Nanobody substitutions at the interface with a Dyadobacter MSMEG_0570 family protein

The target is an MSMEG_0570 family nitrogen starvation response protein from an unclassified Dyadobacter, with the sequence: MPETYLKVQLPNDREEVIYSPSTIIKQYFEQASVMSLDDFQNNCSQALHHASNRVYERFGYECTSAMGELARVNGLVERIRKEAAEGARLEVVIVSMSE

The site combines several strands with their adjoining loops. The binder is a 117-residue nanobody, numbered sequentially, that starts as: QVQLQESGGGLVQPGGSLRLSCAASGSISSSNTVGWYRQAPGKQREPVAISVREDDTGYAEPVKGRFTISRDNAQNKVYLQMNSLKPEDTAVYYCWLLDGKVYEISWGQGTQVTVSS

Backbone model:
């Protein structure tokens, strides 16, 4: 299964690369776009659960890499929310996706 | 509050080229992300291109290989070079800037690009 790396810019000028064990993540994001932090987190959750499910369907076990990546994303998002000024608009830039 | 103003739009034949410019009222630095969206009549806005820190760019699939984003931070300008234009590129093009320090996004007023015989 081709793997995918999603490059994003998070609030406060943070660059992150998010790993997916499946190209299905491309269905949840569009290159060169900007989206809210909430939508980003929700789409990551859906994408990484979907990718983990495809690994389970093929190999019979849950993909710990996908679930670990989701936990990492959730932690990053929560830290950003705690550090943000009240009322700040938190945006994520979807820079690119590569295999 | 950064104000953005696009220019360079117009009427062009299929296969032609246009260069859009976006002037910012404030400083653009390497910490800013800048980009372009477009909106065709009756459609939702869609992404076109982004520039993150001077050397990192991204493009939407319909324009990849035909459009090039660039910036001149010293002159507070962002550009979109549009080559091999097609009728489906007809849209209002909007420049935007994200200030990564204050988490604010600014949008331009838009410039019309029409690709038609």
């Amino acid at each position: 299964m081709p793997e995918t790396y999603l490059k994003v810019q998070l609030p406060n000028d943070r660059e992150e690369v998010i790993y997916s064990p499946s190209t299905i993540i491309k269905q949840y994001f569009e290159q060169a776009s900007v989206m809210s932090l909430d939508d980003f987190q929700n789409n990551c959750s859906q994408a990484l659960h979907h990718a983990s499910n495809r690994v389970y369907e093929r190999f019979g076990y849950e993909c710990t890499s996908a679930m670990g990546e989701l936990a990492r994303v959730n932690g990053l998002v929560e830290r950003i929310r705690k550090e943000a000024a009240e009322g700040a608009r938190l945006e994520v830039v979807i820079v690119s996706m590569s295999e | 509050q950064v104000q953005l103003q696009e220019s360079g739009g117009g009427l062009v034949q299929p296969g032609g080229s246009l260069r859009l410019s976006c002037a910012a009222s404030g400083s653009i630095s390497s910490s800013n992300t800048v980009g372009w969206y477009r909106q065709a009549p009756g459609k939702q806005r869609e992404p076109v291109a982004i520039s993150v820190r001077e050397d990192d760019t991204g493009y939407a699939e319909p324009v990849k290989g035909r459009f090039t984003i660039s910036r001149d931070n010293a002159q507070n300008k962002v550009y979109l070079q549009m080559n091999s234009l097609k009728p489906e590129d007809t849209a209002v093009y909007y420049c935007w800037l994200l200030d990564g320090k204050v988490y604010e996004i600014s949008w331009g007023q838009g410039t019309q690009v029409t690709v038609s015989s």

The target's strands present Ala32, Val34, Val93 and Val95, bordered by polar residues such as Gln9, Asn12, Asp13 and Glu91. All structures and effects described here are computed, and none is confirmed by experiment. Each step modifies the template, meaning the best design so far.

Step 1 changes Asp56 to Thr in CDR2 and Tyr103 to Ser in CDR3. Asp56 forms a salt bridge with target Lys7 but lies near the like-charged Glu15, while Tyr103 rests on target Pro11, Asn12 and Leu90. The predicted effect on binding is favorable, and the pair enters the template. Thr56 grazes target Val95, and Ser103 hydrogen-bonds to the backbone of target Arg89. Binder Arg53 replaces Thr33 in bonding to target Gln9. Relief of charge repulsion or the new backbone bond may contribute, but this step cannot separate them.

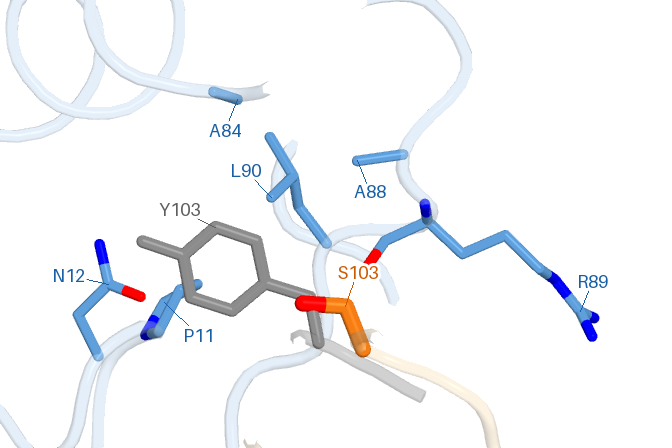
Tyr103 to Ser, with the old side chain gray, the new one orange and target residues, including Pro11, Arg89 and Leu90, blue. Each close-up shows one of several predicted models, with close polar atoms joined by dashes; the text follows the consensus of the predictions, so the two can differ.

Step 2 changes Ile105, a CDR3 residue lying against target Val34, to Leu. The substitution enhances predicted affinity and is carried forward. Leu105 also meets Val34, while binder Val52 and Glu61 lose contacts with target Gln9 and Gln31, respectively. Leucine's branching may fit the valine better, although the contacts do not explain the gain.

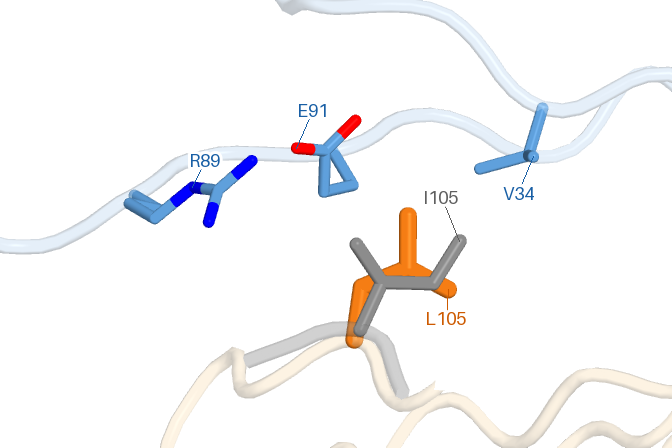
Ile105 to Leu beside target Val34, Arg89 and Glu91.

Step 3 changes Ile50 to Tyr in CDR2, where isoleucine covers target Ala32, Val93 and Val95. The variant is dropped, as it is predicted to bind far worse. No reliable binding arrangement emerges, possibly because this close, nonpolar patch cannot accommodate a large ring with a hydroxyl group.

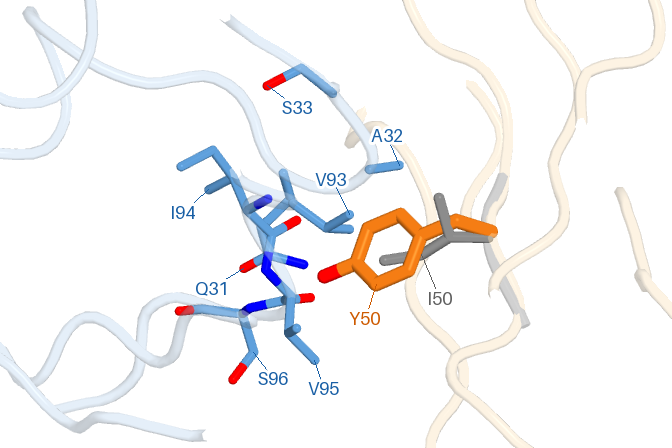
Ile50 to Tyr, superimposed on the earlier pose, with target Ala32, Val93 and Val95.

Step 4 changes Gly100 to Tyr in CDR3, where glycine only brushes target Asn12 and Asp13. The modeled complex suggests essentially unchanged binding, so Gly100 stays. The ring lies against target Gln9 and Pro11, and further contacts form elsewhere. The added surface may be offset by the loss of glycine's backbone freedom.

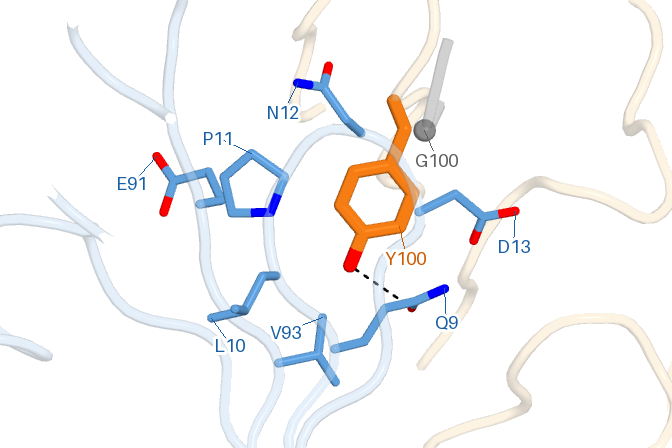
Gly100 to Tyr near target Gln9, Pro11, Asn12 and Asp13.

Step 5 changes Tyr59 to Trp, at a CDR2 position whose backbone hydrogen-bonds to target Gln31. Relative to the template, this gives an equivalent predicted binder and is not adopted. The bond persists, presumably because it does not depend on which aromatic side chain is present.

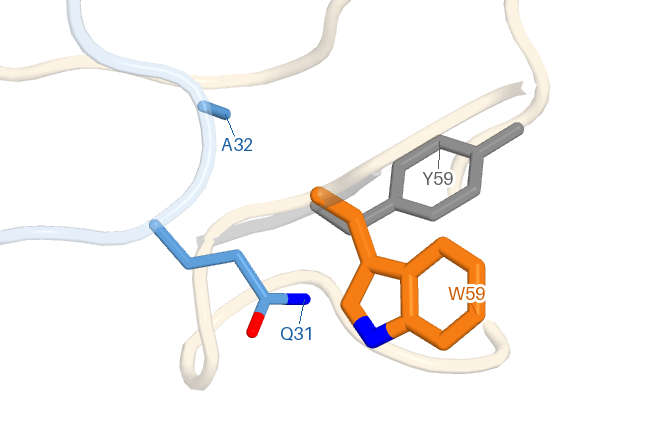
Tyr59 to Trp beside target Gln31 and Ala32.

Step 6 changes Arg53 to Lys in CDR2 and Ser103 to Asp. Arg53 forms a salt bridge with target Glu15, and Ser103, in this template, lightly contacts target Pro11, Arg89 and Leu90. The pair appears to have no effect on predicted binding and is set aside. Lys53 keeps the bridge and meets target Asp13, while Asp103 remains loosely engaged. Conserved charge at one position and marginal contact at the other may explain the result.

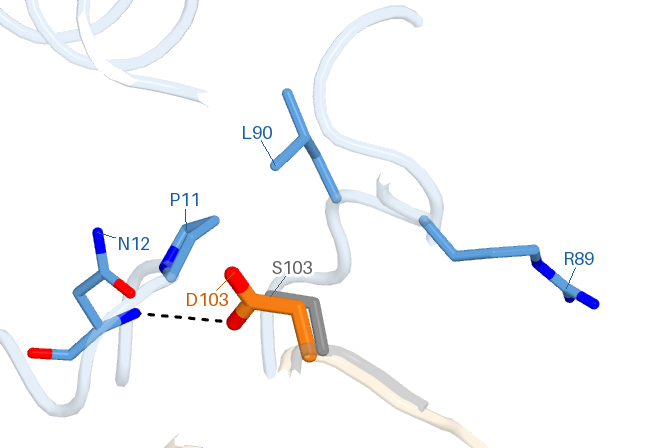
Ser103 to Asp near target Pro11, Asn12, Arg89 and Leu90.

Step 7 changes Glu54 to Ser in CDR2 and Ser103 back to Tyr. Glu54 has no consistent target partner, and Ser103 has only the light contacts just described. The predicted effect is negligible, and the template stands. Ser54 remains unengaged, while Tyr103 covers target Pro11, Ala88, Arg89 and Leu90. Binder Leu105 trades target Val34 for Arg89, which may cancel any benefit. The result cautions against crediting step 1 to serine alone.

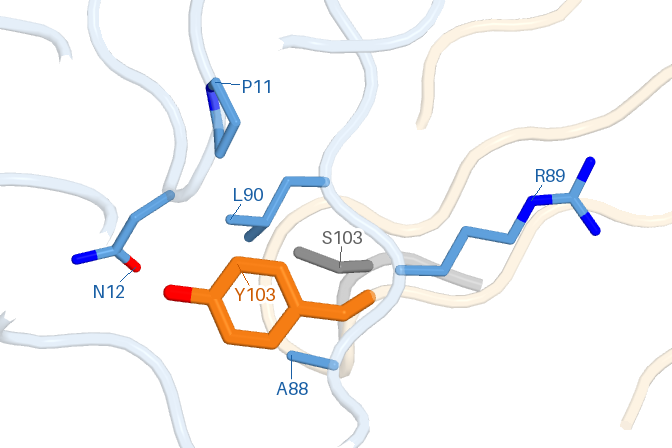
Ser103 to Tyr with target Pro11, Ala88, Arg89 and Leu90.

Step 8 changes Leu98 to Pro and Leu105 to Phe. These CDR3 leucines rest on target Glu91 and Val34, respectively. The substitutions sharply reduce predicted affinity and are discarded. The binder shifts, both new residues make only glancing contact, and framework Tyr37 loses its hydrogen bond to the backbone of target Val34. Proline may distort the loop, or the phenyl ring may disturb the fit.

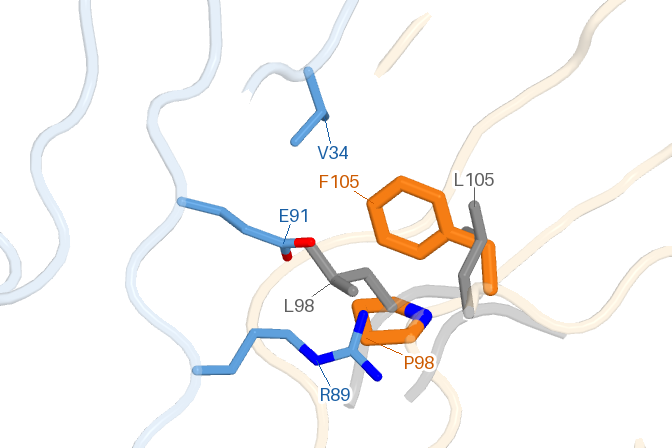
Leu98 to Pro and Leu105 to Phe near target Val34, Arg89 and Glu91, with the old binder superimposed on the new pose.

Step 9 changes Leu105, which contacts target Val34, to Tyr. The variant is dropped, with much weaker predicted binding. Tyr105 still reaches Val34, but binder Tyr37 loses its backbone bond and its packing against target Ser33 and Val34. The new ring probably holds the framework away from that strand.

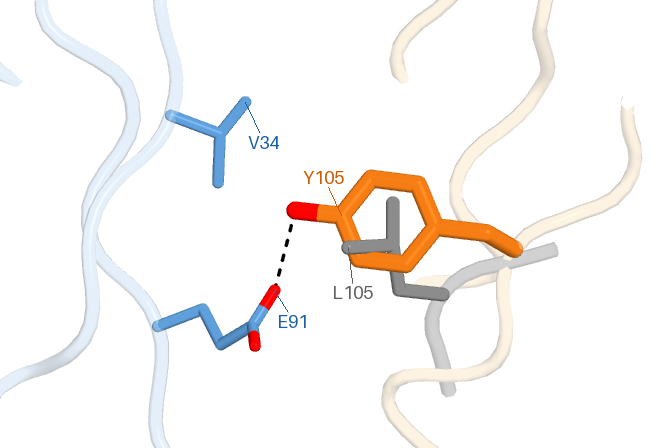
Leu105 to Tyr beside target Val34 and Glu91.

Step 10 changes Gly58 to Ser in CDR2, where glycine skims target Ala32 and Val95. The modeled complex suggests tighter binding, and Ser58 joins the template. It hydrogen-bonds to target Gln31 and to the backbone of target Val95. A small polar side chain seems able to link these two segments without crowding them.

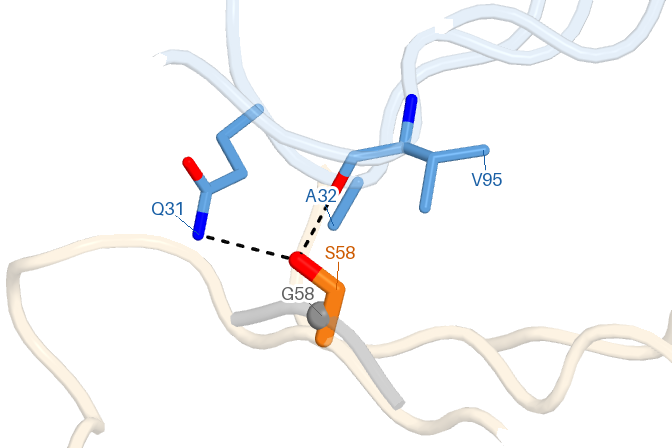
Gly58 to Ser with target Gln31, Ala32 and Val95.

Step 11 changes Ser103 to Asn. In the current template, serine bonds to the backbone of target Arg89 and lies against Leu90. The change makes an equivalent binder in the prediction, so serine remains. Asn103 preserves both contacts and adds target Pro11, suggesting that either small polar residue can fill this role.

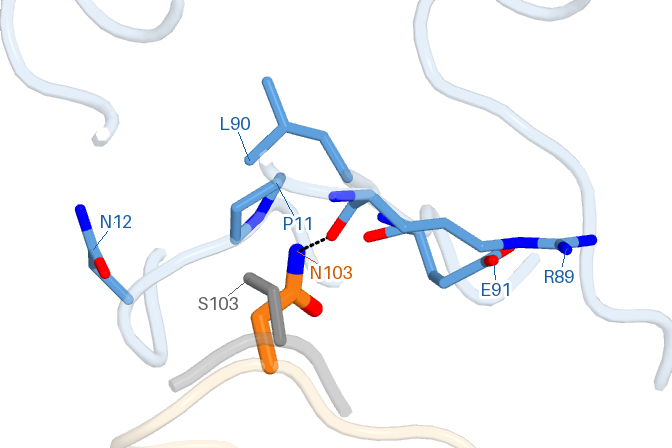
Ser103 to Asn near target Pro11, Arg89 and Leu90.

Step 12 changes Leu105, now resting on both Val34 and Glu91 of the target, to Gly. This appears to impair predicted binding severely and is rejected. The binder can no longer be placed with confidence. Removing the side chain likely sacrifices important nonpolar packing and may also loosen CDR3.

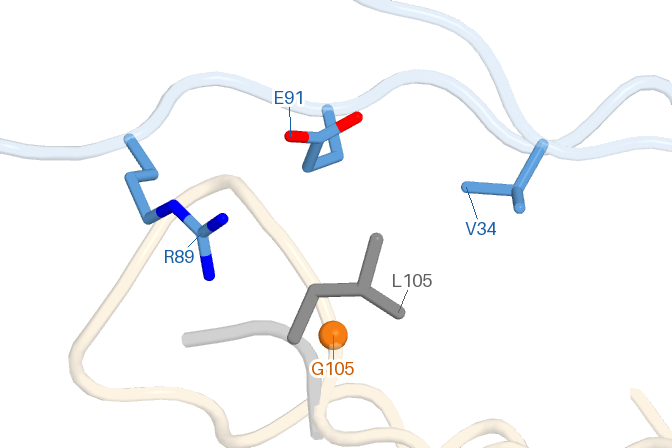
Leu105 to Gly, superimposed on the earlier pose, with target Val34, Arg89 and Glu91.

Step 13 changes Leu105 to Trp at the same contact with target Val34 and Glu91. The predicted effect is unfavorable, and leucine stays. Trp105 keeps both partners and reaches target Val93, but binder Thr33, Tyr37 and Leu98 lose packing on target Val93, Ser33 and Glu91, respectively. The ring seems to gain contact at its neighbors' expense. Size alone is an incomplete explanation, since the smaller tyrosine carries a heavier penalty against its own template.

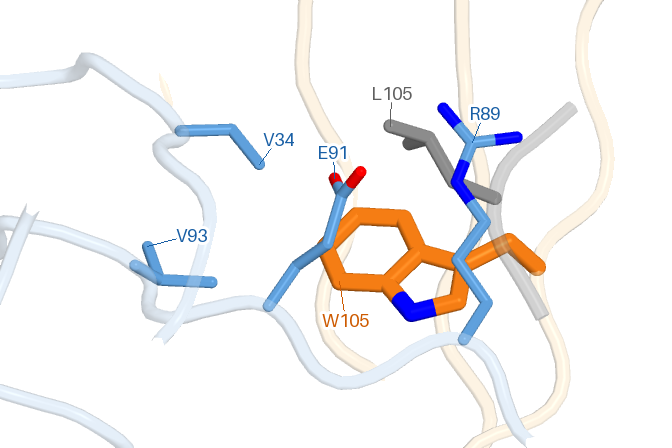
Leu105 to Trp beside target Val34, Glu91 and Val93.

Step 14 changes Arg53 to Lys alone. Here arginine hydrogen-bonds to the backbone of target Asp13. The substitution is neutral with respect to predicted affinity and is not kept. Lys53 instead forms a salt bridge with Asp13, so either positive residue seems to suit this acidic edge.

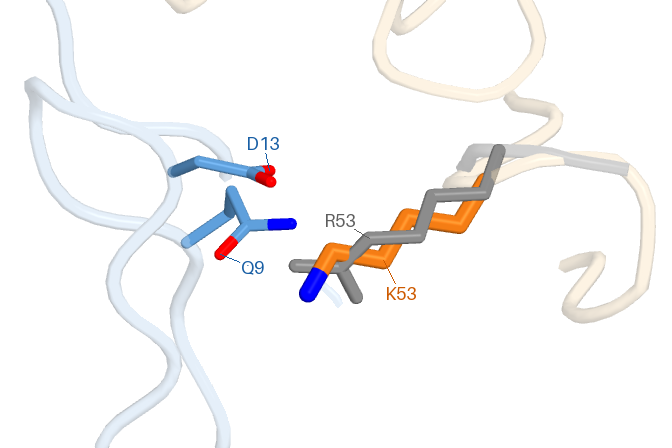
Arg53 to Lys near target Gln9 and Asp13.

Step 15 changes Ser31 to Asn in CDR1, where serine just reaches target Asp13. The variant shows no predicted gain or loss, and the template is unchanged. Asn31 is equally peripheral, and the loss of binder Arg53's bond to the Asp13 backbone has no evident cost.

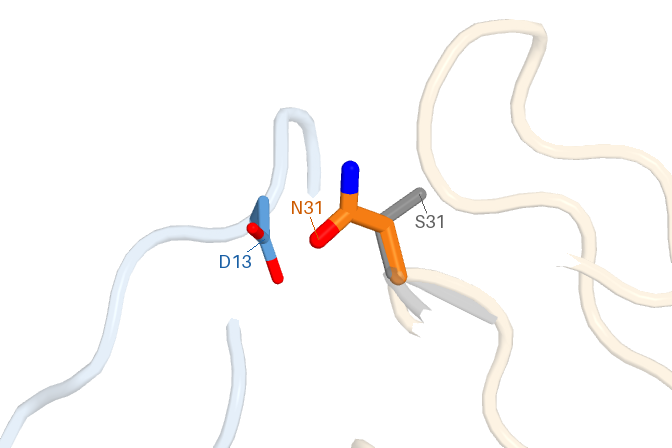
Ser31 to Asn beside target Asp13.

Step 16 changes Leu98, which lies against target Glu91, to Ile. The modeled complex suggests about the same binding, so leucine is retained. Ile98 lightly contacts target Val34, Glu91 and Val93. Binder Arg53 and Ser103 lose their bonds to the target backbone, while Arg53 gains target Gln9 and binder Trp96 gains target Val93. These exchanges may balance.

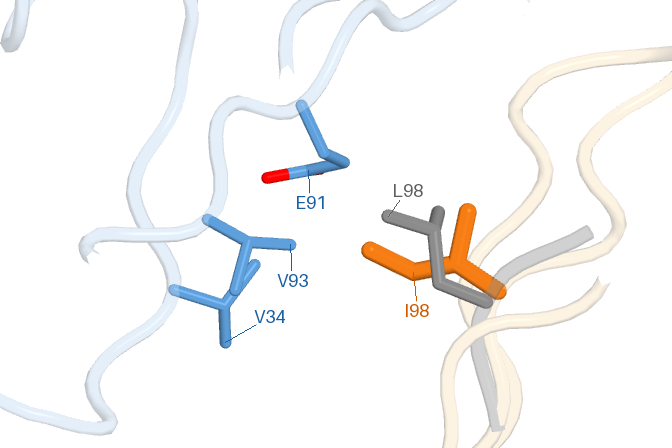
Leu98 to Ile with target Val34, Glu91 and Val93.

Step 17 changes Val52 to Leu in CDR2 and Leu105 to Ala. Val52 grazes target Gln9, Val93 and Val95, while Leu105 covers target Val34 and Glu91. Relative to the template, the pair makes a much poorer predicted binder and is rejected. Leu52 settles against Gln9, but Ala105 loses Val34 and hardly reaches Glu91. The glycine result points to the shortened side chain at 105, though a contribution from Leu52 cannot be excluded.

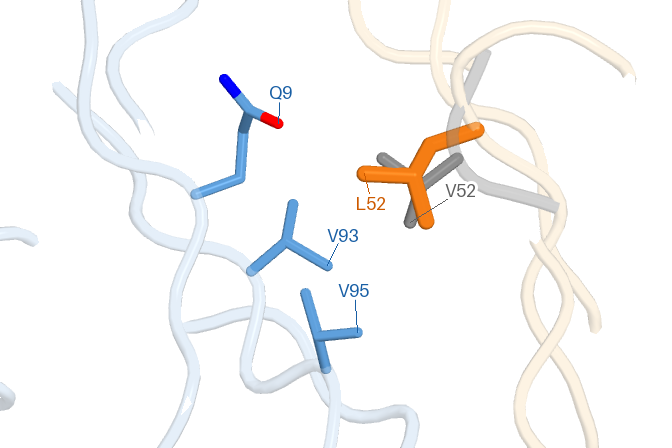
Val52 to Leu near target Gln9, Val93 and Val95.

The best design carries Asp56 to Thr, Gly58 to Ser, Tyr103 to Ser and Ile105 to Leu. It has a confidently modeled interface and is predicted to bind far better than the start. Its sequence is: QVQLQESGGGLVQPGGSLRLSCAASGSISSSNTVGWYRQAPGKQREPVAISVREDTTSYAEPVKGRFTISRDNAQNKVYLQMNSLKPEDTAVYYCWLLDGKVSELSWGQGTQVTVSS

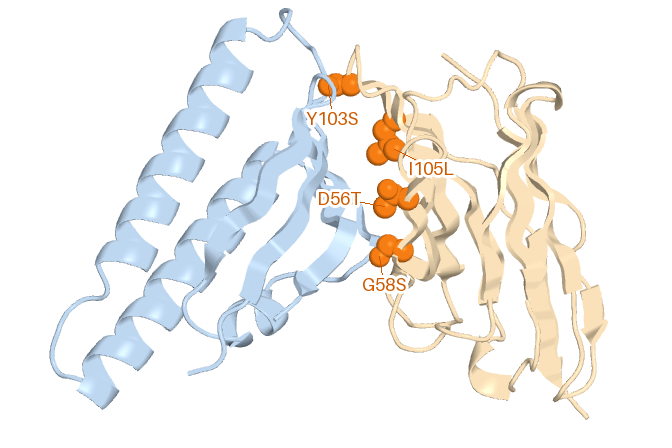
The final complex, with the target pale blue, the binder pale orange and the side chains that differ from the start as orange spheres.

For this target, the predictions favor closely fitted aliphatic side chains over the strands and polar contacts around them. Binder Tyr37, Trp96, Leu105 and Trp107 gather around target Val34, while binder Pro47 and Ile50 cover target Ala32. Leucine is the best residue tested at 105, and isoleucine is strongly preferred to tyrosine at 50. Tyr37 is never substituted, but it loses contacts in every variant with a ring at 105, which suggests that its fit is worth preserving.

Around this core, the predictions favor serine at 58 for its hydrogen bonds, and Thr56 with Ser103 as a pair. Position 53 accepts either Arg or Lys, and positions 31, 54, 59, 100 and 103 tolerate the alternatives tried in the later templates without gain, as does Ile at 98. The changes to avoid are tyrosine at 50, aromatic or very small residues at 105 and, less certainly, proline at 98. Added contact is not expected to help when it displaces the packing already in place.